Researcher: The target is UPF0235 protein KDK44_02920 from a Chlamydiia bacterium: MLRQQAASKKIFGQKYPSFRSTIVIIQVKVIASARENRVVGFDNEVLKVKCTAIAEKGKANAAVIALLADYYGVSKSAITIVRGATSSFKTVNVATTMSL

The starting antibody Fv, numbered sequentially along each chain, is: VH: EVQLQESGPSLVKPSQTLSLTCSVTGDLIKYFYWSWIRKFPGNKLEYMGYISTDGSTYYHPSLKSRISITRDTSKNQHYLQLSSVTTEDTATYYCANGNLQYWGEGTLVTVSA VL: DIVLTQSPATLSVTPGDSVSLSCRASQSVSDRLHWYQQKSHESPRLLIKYASKLASGIPSRFSGSGSGTDFTLSINSVETEDFGMYFCQQGYAAPATFGGGTKLEIK

Folding the sequences together gives this model.
């Protein structure tokens, strides 16, 4: 039964990319001690993100992951800071899955 | 803040190709999915398709032979082409981001002889 | 294609009333059901994502419930700005589909 349900999803052969992920790598600049948590937008191919968290190791990272997950419509586990965990300038992997 | 704006002709003759542009500001289109949706007279919405981060596309099966979604990442624009239109293609056309959170203003396209 | 059937087609209410709008799917869509509002001359506005999650910036008088095939959008104490069309949308199976809409109008 479980195998059939999983195979059913694959057997459909339906290319509905909500079940396929694409990895993108983005550069993020974190603006700490902001009045709000918000994805500002891209400037010169760097995504600006405002966090209310003080620039303290690890604390802003959780807020950044949460904001990017909401912005892209993915789970937090799809967002990985691969470089710059202690820096305001971060390299982030996003496993984007379109979920309509 | 992400903003989307559709542009293109509001009147298209039957058998011609409908061509629309979605201009995006506040985001880079190469980092996300971008969708087209249309709303027919009578309030029926139809999801038309999208273009993915790697340029691959998904099209509604009923449109697959006539639709093309493309993009130009240097202009931060994505495009809809719908060939061989008929009066049944008269609708308001919207572009949106891939998870349909942000929508353009919509543009009415009338197909009439 | 998964058909989404919205009822009622039209709902006439007085500001201050509480209302529920129904969306029924022809097969299970799990929690992959979203709600949109569209007022005259405006674009659709995402209200509820994943059946019950309030979208950013949406007033708390809106709520969603349900899973599988039966879904409800609730508006607690309708305000004058709430009148317009409401659509449900499933993203569980291709192609993504929308319901036929419920028009919320002033009595």
């Amino acid at each position: 039964m479980l195998r059939q349900q999983a195979a059913s999803k694959k057997i459909f052969g339906q290319k509905y990319p909500s079940f396929r992920s694409t990895i993108v790598i983005i550069q993020v600049k974190v603006i700490a001690s902001a009045r709000e948590n918000r994805v500002v937008g891209f400037d010169n191919e760097v995504l600006k993100v405002k966090c209310t968290a003080i620039a303290e190791k690890g604390k802003a990272n959780a807020a950044v992951i949460a904001l990017l997950a909401d912005y892209y419509g993915v789970s937090k586990s799809a967002i990985t800071i691969v470089r710059g965990a202690t820096s305001s300038f971060k390299t982030v992997n996003v496993a984007t899955t379109m979920s309509l | 803040e992400v903003q989307l704006q559709e542009s293109g002709p509001s009147l298209v003759k039957p058998s011609q190709t409908l061509s629309l542009t979605c201009s995006v500001t506040g985001d880079l289109i190469k980092y996300f999915y971008w969708s087209w949706i249309r709303k027919f007279p009578g309030n029926k919405l139809e999801y038309m398709g999208y273009i993915s981060t790697d340029g691959s596309t998904y099209y509604h099966p009923s449109l697959k032979s006539r639709i093309s979604i493309t993009r130009d990442t240097s202009k931060n624009q994505h495009y809809l082409q719908l060939s061989s239109v008929t009066t049944e293609d008269t609708a308001t056309y919207y572009c949106a981001n891939g998870n349909l959170q942000y929508w353009g203003e919509g543009t009415l396209v009338t197909v009439s002889a | 294609d998964i058909v989404l059937t919205q009822s009622p087609a039209t709902l006439s209410v007085t500001p201050g009333d509480s209302v529920s709008l129904s969306c029924r799917a022809s097969q299970s869509v799990s929690d992959r059901l979203h709600w949109y509002q569209q007022k005259s001359h405006e674009s659709p506005r995402l209200l509820i994502k994943y059946a019950s999650k309030l979208a950013s910036g949406i007033p708390s008088r809106f709520s969603g419930s349900g899973s599988g095939t039966d879904f409800t959008l609730s508006i607690n104490s309708v305000e004058t700005e709430d009148f317009g069309m409401y659509f449900c949308q499933q993203g569980y199976a291709a192609p993504a589909t929308f319901g036929g809409g419920t028009k919320l109008e002033i009595k």

Modeller: Every structure and binding outcome here is a computer prediction, not a measurement.

Researcher: What does heavy D27T+Y33F with light G91L do? Heavy Asp27 contacts target Phe42 and Tyr71, heavy Tyr33 rests on target Met98, and light Gly91 grazes target Tyr16 and Leu100.

Modeller: Predicted affinity increases, making this mutant the current lead. The pose shifts: heavy Thr27 keeps a hydrogen bond to target Tyr71, heavy Phe33 covers target Thr22, Thr96 and Met98, and light Leu91 brushes target Ser99. The ring's broader packing may help, though no change is isolated.

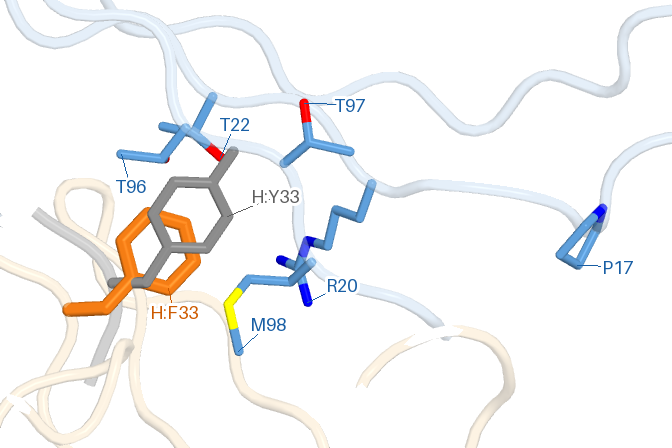
Heavy Y33F, old side chain gray and new orange, with target Thr22, Thr96 and Met98 in blue. In every panel, a dashed line is a polar contact in that particular model; a bond that most other predictions lack is treated as absent in the text.

Researcher: From that lead, what about heavy F33Y+Y58K? Phe33 has those three contacts, and Tyr58 lies against target Leu100.

Modeller: Predicted binding is about the same, so the lead stays. Heavy Tyr33 keeps the packing and hydrogen-bonds to target Thr22, while heavy Lys58 approaches target Arg20. Repulsion between those positive charges may offset the new bond.

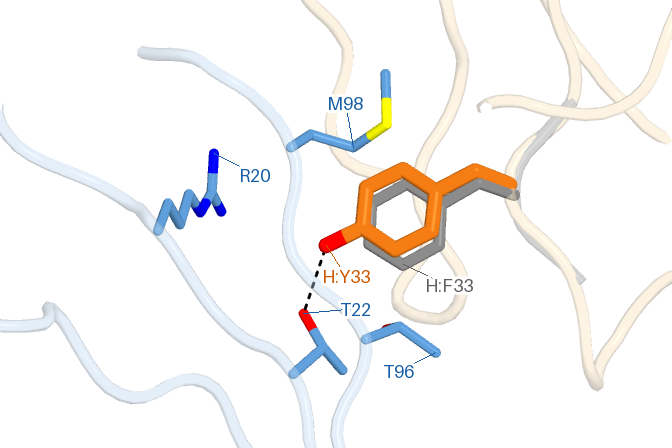
Heavy F33Y with target Arg20, Thr22, Thr96 and Met98.

Researcher: And heavy F32L+D54V? Phe32 sits against target Tyr71 and Tyr72, while Asp54 just reaches target Arg20.

Modeller: The modelled interface deteriorates. Heavy Val54 meets target Gln4 and Thr22, but heavy Leu32 retains only target Tyr72. Leucine may be too small to span both tyrosines.

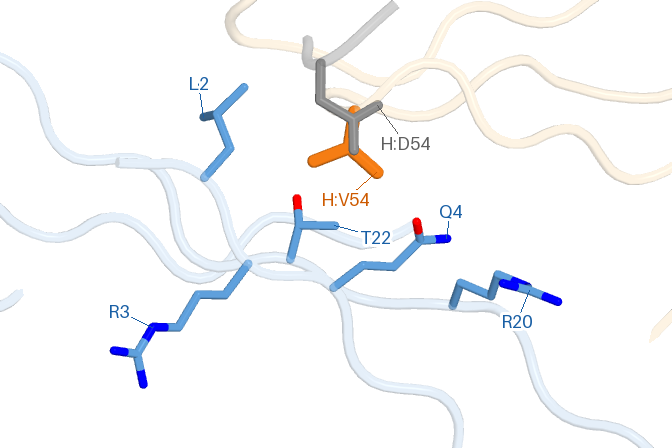
Heavy D54V with target Gln4, Arg20 and Thr22.

Researcher: How about heavy Y31D with light R32V? Heavy Tyr31 nestles among target Val24, Ile26, Phe42 and Tyr72 and hydrogen-bonds to Glu45. Light Arg32 skims target Phe19.

Modeller: Predicted affinity decreases sharply, and no reliable pose emerges. A carboxylate on that hydrophobic patch, near acidic target Glu45, is a plausible cause.

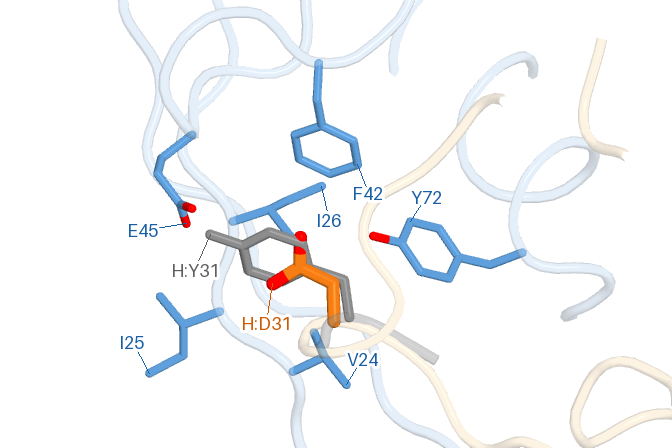
Heavy Y31D, overlaid on the earlier pose, with target Val24, Ile26, Phe42 and Glu45.

Researcher: What of heavy L28T+Y50D? Leu28 touches target Phe42 and Glu45; Tyr50 contacts target Met98 and hydrogen-bonds to Arg20.

Modeller: This is a poorer predicted binder. Heavy Asp50 forms a salt bridge with target Arg20, but heavy Thr28 loses target Glu45, and the shifted pose sheds hydrogen bonds to target Tyr71 and Tyr72. Those losses may outweigh the bridge.

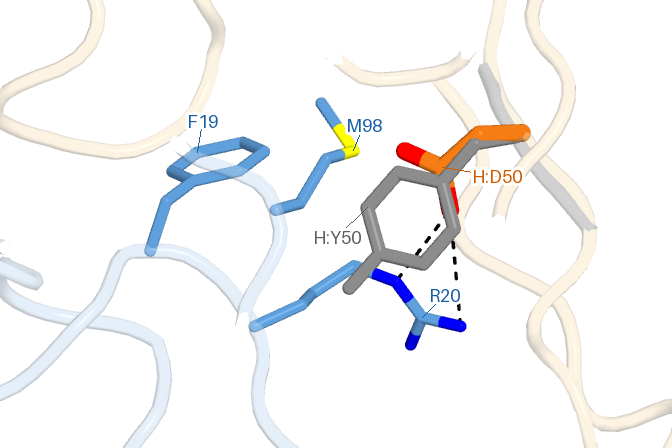
Heavy Y50D, with the old binder overlaid on the new pose, beside target Phe19, Arg20 and Met98.

Researcher: Consider heavy Y31G+Y102F with light L91S. Heavy Tyr31 covers the hydrophobic patch, heavy Tyr102 hydrogen-bonds to target Tyr71's backbone, and light Leu91 brushes target Ser99.

Modeller: The modelled interface deteriorates greatly, leaving no trustworthy pose. Glycine removes the packing side chain and phenylalanine the bonding hydroxyl, so both could contribute.

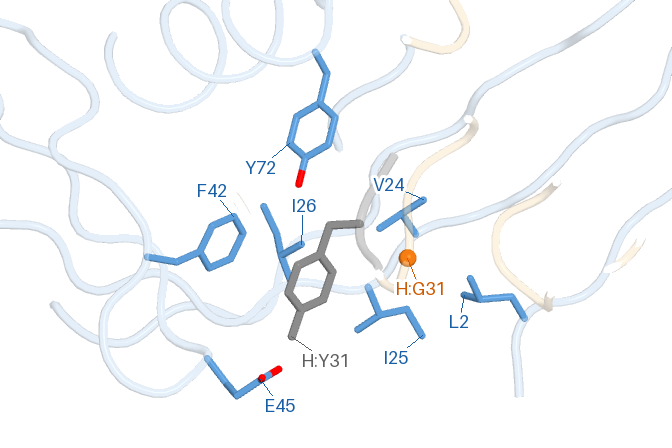
Heavy Y31G, overlaid on the earlier pose, with target Val24, Ile26, Phe42 and Tyr72.

Researcher: And heavy Y31I+D54M, replacing that same Tyr31 and the aspartate near target Arg20?

Modeller: Predicted affinity decreases. Heavy Ile31 holds target Phe42 and Tyr72 but loses Val24, Ile26 and Glu45, and heavy Met54 finds no stable partner. Hydrophobicity without a ring's reach seems insufficient at heavy 31.

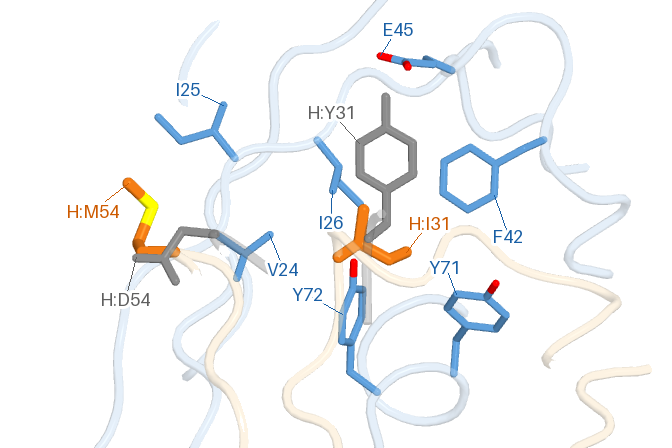
Heavy Y31I+D54M with target Val24, Ile26, Phe42 and Tyr72.

Researcher: What happens with heavy F32P and light S56G? Heavy Phe32 spans the two target tyrosines, and light Ser56 hydrogen-bonds to target Asp70.

Modeller: The mutant is a far poorer predicted binder, with an uncertain pose. Proline removes the ring and may distort the loop, while glycine lacks serine's hydroxyl.

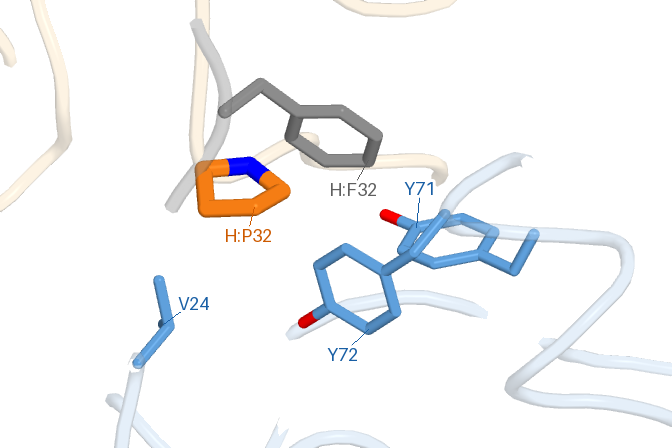
Heavy F32P with target Val24, Tyr71 and Tyr72.

Researcher: Take heavy G26V+Y50E with light A93S. Heavy Gly26 grazes target Tyr71, heavy Tyr50 contacts target Arg20 and Met98, and light Ala93 has no consistent partner.

Modeller: Predicted affinity goes down. Heavy Val26 gains a backbone hydrogen bond with target Phe42, light Ser93 stays unengaged, and heavy Glu50 keeps only target Met98. Both mutants with an acid at heavy 50 lose ground, suggesting that ring packing matters more than complementary charge.

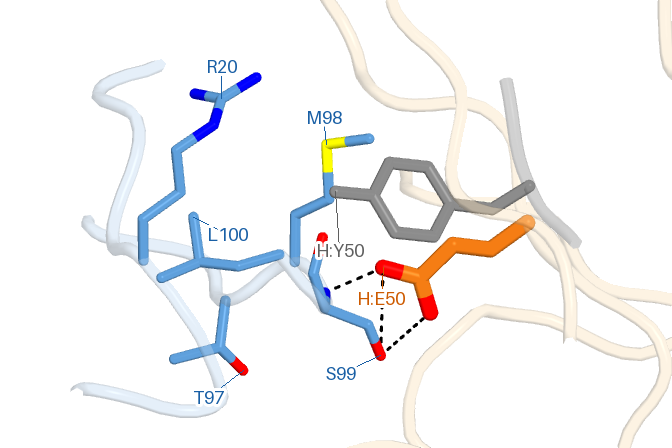
Heavy Y50E with target Arg20 and Met98.

Researcher: What about heavy T27D+F33Y with light R32K? The old residues respectively bond to target Tyr71, cover target Thr22, Thr96 and Met98, and skim target Phe19.

Modeller: The modelled interface deteriorates. Heavy Asp27 keeps the bond, heavy Tyr33 leaves target Thr22 and bonds to Arg20's backbone, and light Lys32 makes no lasting contact. The shift also separates heavy Tyr31 from target Tyr72 and heavy Phe32 from target Tyr71, which may explain the decline.

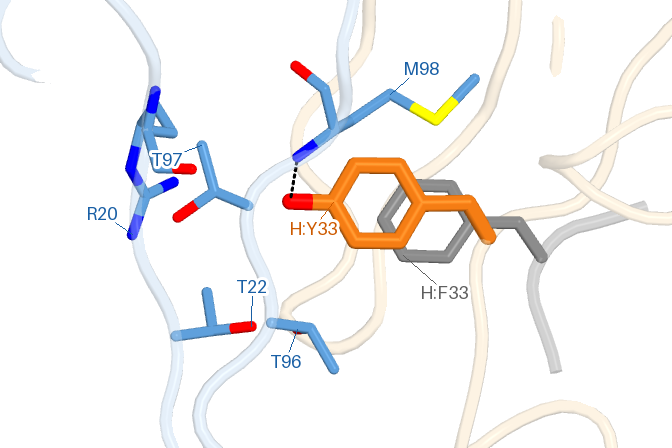
Heavy F33Y with target Arg20, Thr96, Thr97 and Met98.

Researcher: And heavy L28A+F33Y, pairing that ring change with replacement of the leucine on target Phe42 and Glu45?

Modeller: It is a poorer predicted binder. Heavy Tyr33 again bonds to target Arg20's backbone, while heavy Ala28 scarcely reaches target Phe42. Together with the threonine mutant, this suggests heavy 28 needs hydrophobic bulk.

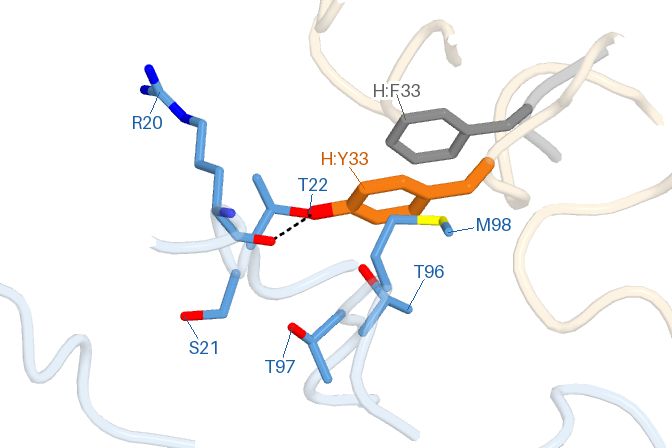
Heavy F33Y with target Arg20, Thr22, Thr96 and Met98.

Researcher: How does heavy G98F+N99L fare? Gly98 hardly contacts target Met98, and Asn99 hydrogen-bonds to the backbone of target Tyr72 and Gly73.

Modeller: Predicted affinity is essentially unchanged, and the current lead stays. Heavy Phe98 settles on target Thr96 and Met98, and heavy Leu99 on target Val74. However, the asparagine's bonds disappear and heavy Phe33 loses target Met98, so gains and losses apparently cancel.

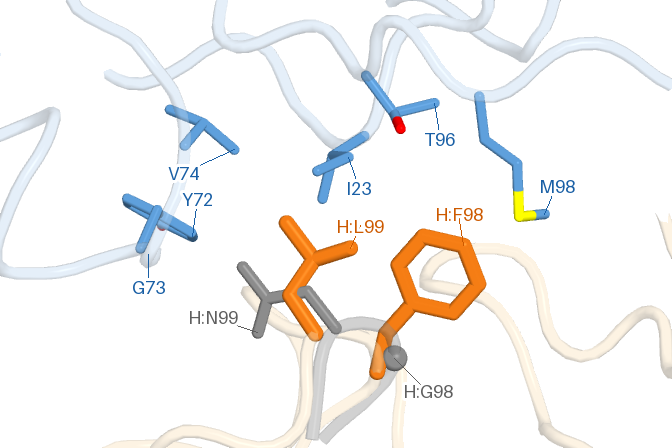
Heavy G98F+N99L with target Tyr72, Val74, Thr96 and Met98.

Researcher: What about heavy F32L with light R32K, changing the ring on the target tyrosines and the arginine near target Phe19?

Modeller: Predicted affinity decreases. Heavy Leu32 again loses target Tyr71, and light Lys32 has no stable contact. Since the arginine was only marginally engaged, the missing ring is the likelier cause.

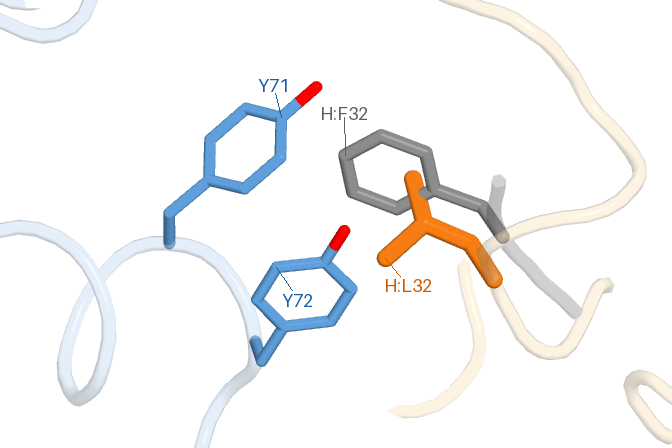
Heavy F32L with target Tyr71 and Tyr72.

Researcher: And heavy F32A+F33I+Y102R? These residues contact the target's tyrosine pair, its Thr22, Thr96 and Met98 surface, and its Tyr71 backbone, respectively.

Modeller: Here the modelled interface deteriorates. Heavy Ile33 preserves its packing partners, but heavy Ala32 only grazes target Tyr72, and heavy Arg102 loses the hydrogen bond. The latter two changes look more costly.

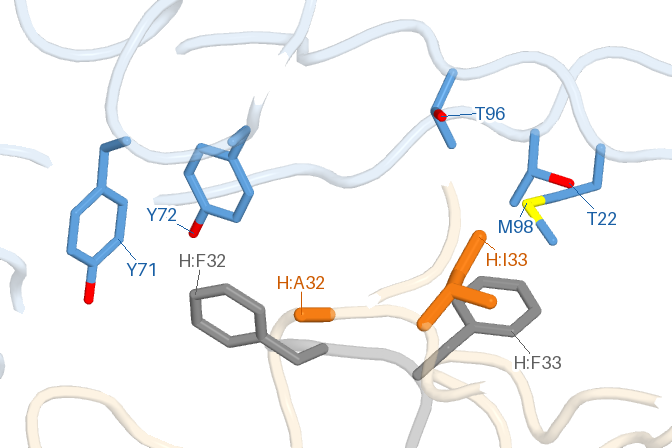
Heavy F32A+F33I with target Thr22, Tyr71, Tyr72, Thr96 and Met98.

Researcher: Consider heavy K30N+Y102F with light K53Q. Heavy Lys30 forms a salt bridge with target Glu45, heavy Tyr102 bonds to target Tyr71, and light Lys53 has no regular partner.

Modeller: That gives a poorer predicted binder. Neither heavy Asn30 nor light Gln53 engages steadily, and heavy Phe102 merely brushes target Tyr71. Losing the salt bridge and the hydroxyl's bond probably matters, though their effects cannot be separated.

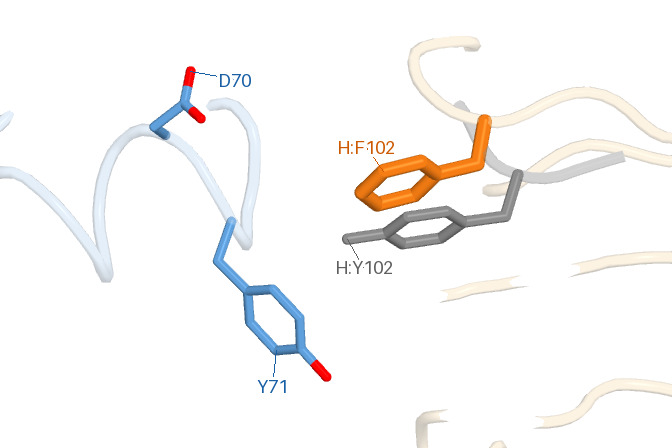
Heavy Y102F with target Asp70 and Tyr71.

Researcher: What does heavy F32R with light A93L do? The phenylalanine lies on the target tyrosines, and the alanine is unengaged.

Modeller: Predicted affinity falls. Heavy Arg32 contacts both target tyrosines and bonds to Tyr71's backbone, while light Leu93 skims target Ser18 and Phe19. Those contacts do not explain the result, but the shifted pose might: heavy Tyr31 loses packing with target Tyr72, and heavy Tyr50 with target Arg20.

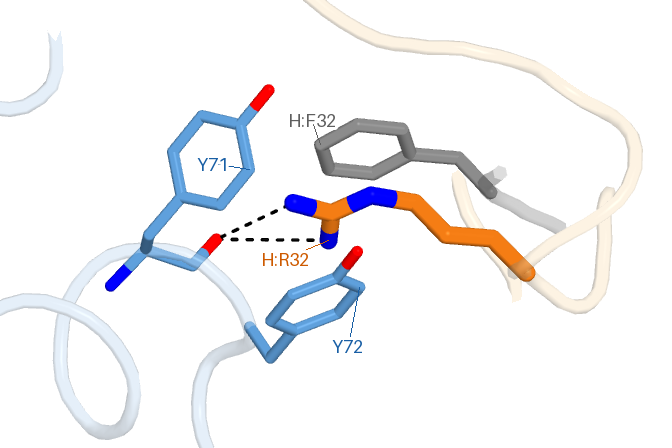
Heavy F32R with target Tyr71 and Tyr72.

Researcher: And heavy F32Y+G98L, at that same phenylalanine and the glycine beside target Met98?

Modeller: The modelled interface deteriorates severely, with no dependable pose to inspect. The added hydroxyl or leucine might crowd the site, although heavy 98 accepts phenylalanine in another mutant, so the cause is unclear.

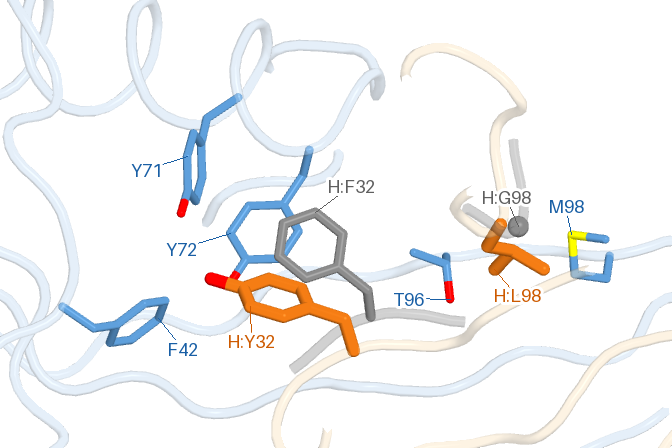
Heavy F32Y+G98L, overlaid on the earlier pose, with target Tyr71, Tyr72 and Met98.

Researcher: How about heavy Y31F with light K53L? Heavy Tyr31 covers the hydrophobic patch and bonds to target Glu45; light Lys53 lacks a steady contact.

Modeller: Predicted affinity increases greatly, and this becomes the current lead. Heavy Phe31 lies against target Ile26, Phe42 and Glu45, and its backbone bonds to target Tyr72. Light Leu53 meets target Ser75, and the shifted pose brings heavy Tyr50 and Tyr58 onto target Phe19. A ring without a hydroxyl may suit the largely nonpolar patch, but either change could drive the gain.

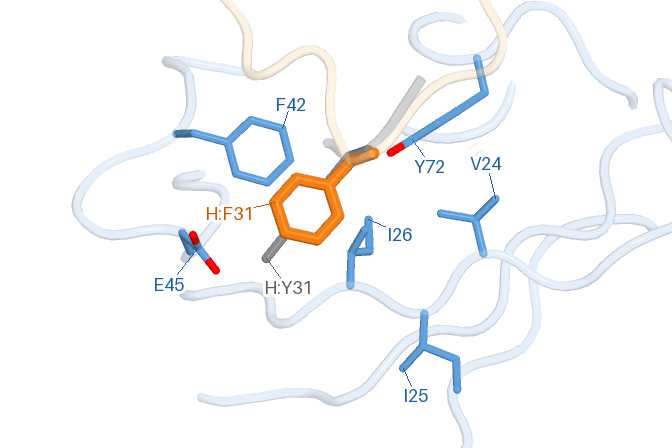
Heavy Y31F with target Ile26, Phe42, Glu45 and Tyr72.

Researcher: Which design is best overall?

Modeller: That one, a far better predicted binder than the start, with a confidently modelled interface. It carries heavy D27T+Y31F+Y33F and light K53L+G91L: VH: EVQLQESGPSLVKPSQTLSLTCSVTGTLIKFFFWSWIRKFPGNKLEYMGYISTDGSTYYHPSLKSRISITRDTSKNQHYLQLSSVTTEDTATYYCANGNLQYWGEGTLVTVSA VL: DIVLTQSPATLSVTPGDSVSLSCRASQSVSDRLHWYQQKSHESPRLLIKYASLLASGIPSRFSGSGSGTDFTLSINSVETEDFGMYFCQQLYAAPATFGGGTKLEIK

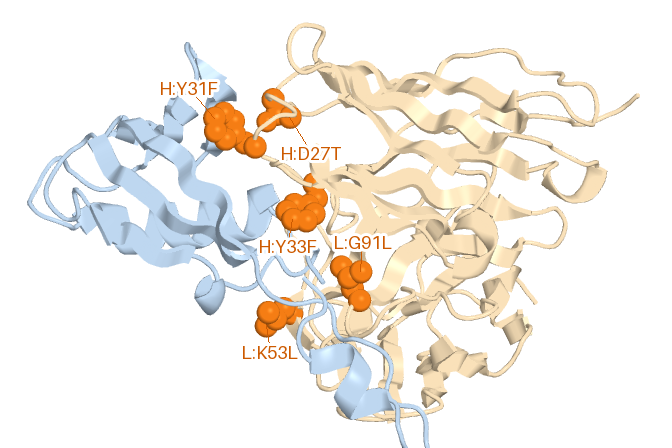
The final complex, target pale blue and binder pale orange, with side chains that differ from the start as orange spheres.

Researcher: What does this target want from a binder?

Modeller: The predictions favor phenylalanines at heavy 31 to 33: the first on target Ile26 and Phe42, the second across Tyr71 and Tyr72, and the third on Thr22, Thr96 and Met98, where tyrosine is sometimes tolerated. Around them, they favor heavy Leu28 against target Phe42, heavy Lys30 paired with target Glu45, hydrogen bonds from heavy Thr27 and Tyr102 to target Tyr71, and heavy Tyr50 on target Phe19 and Met98. Light Leu91 shares that last surface, and light Leu53 adds packing at target Ser75.

They argue against losing the ring at heavy 31, replacing heavy Phe32, shrinking heavy 28, placing an acid at heavy 50, or removing the polar contacts at heavy 30 and 102. Every mutant combines changes, so these preferences are inferences, best supported at heavy 31 and 32.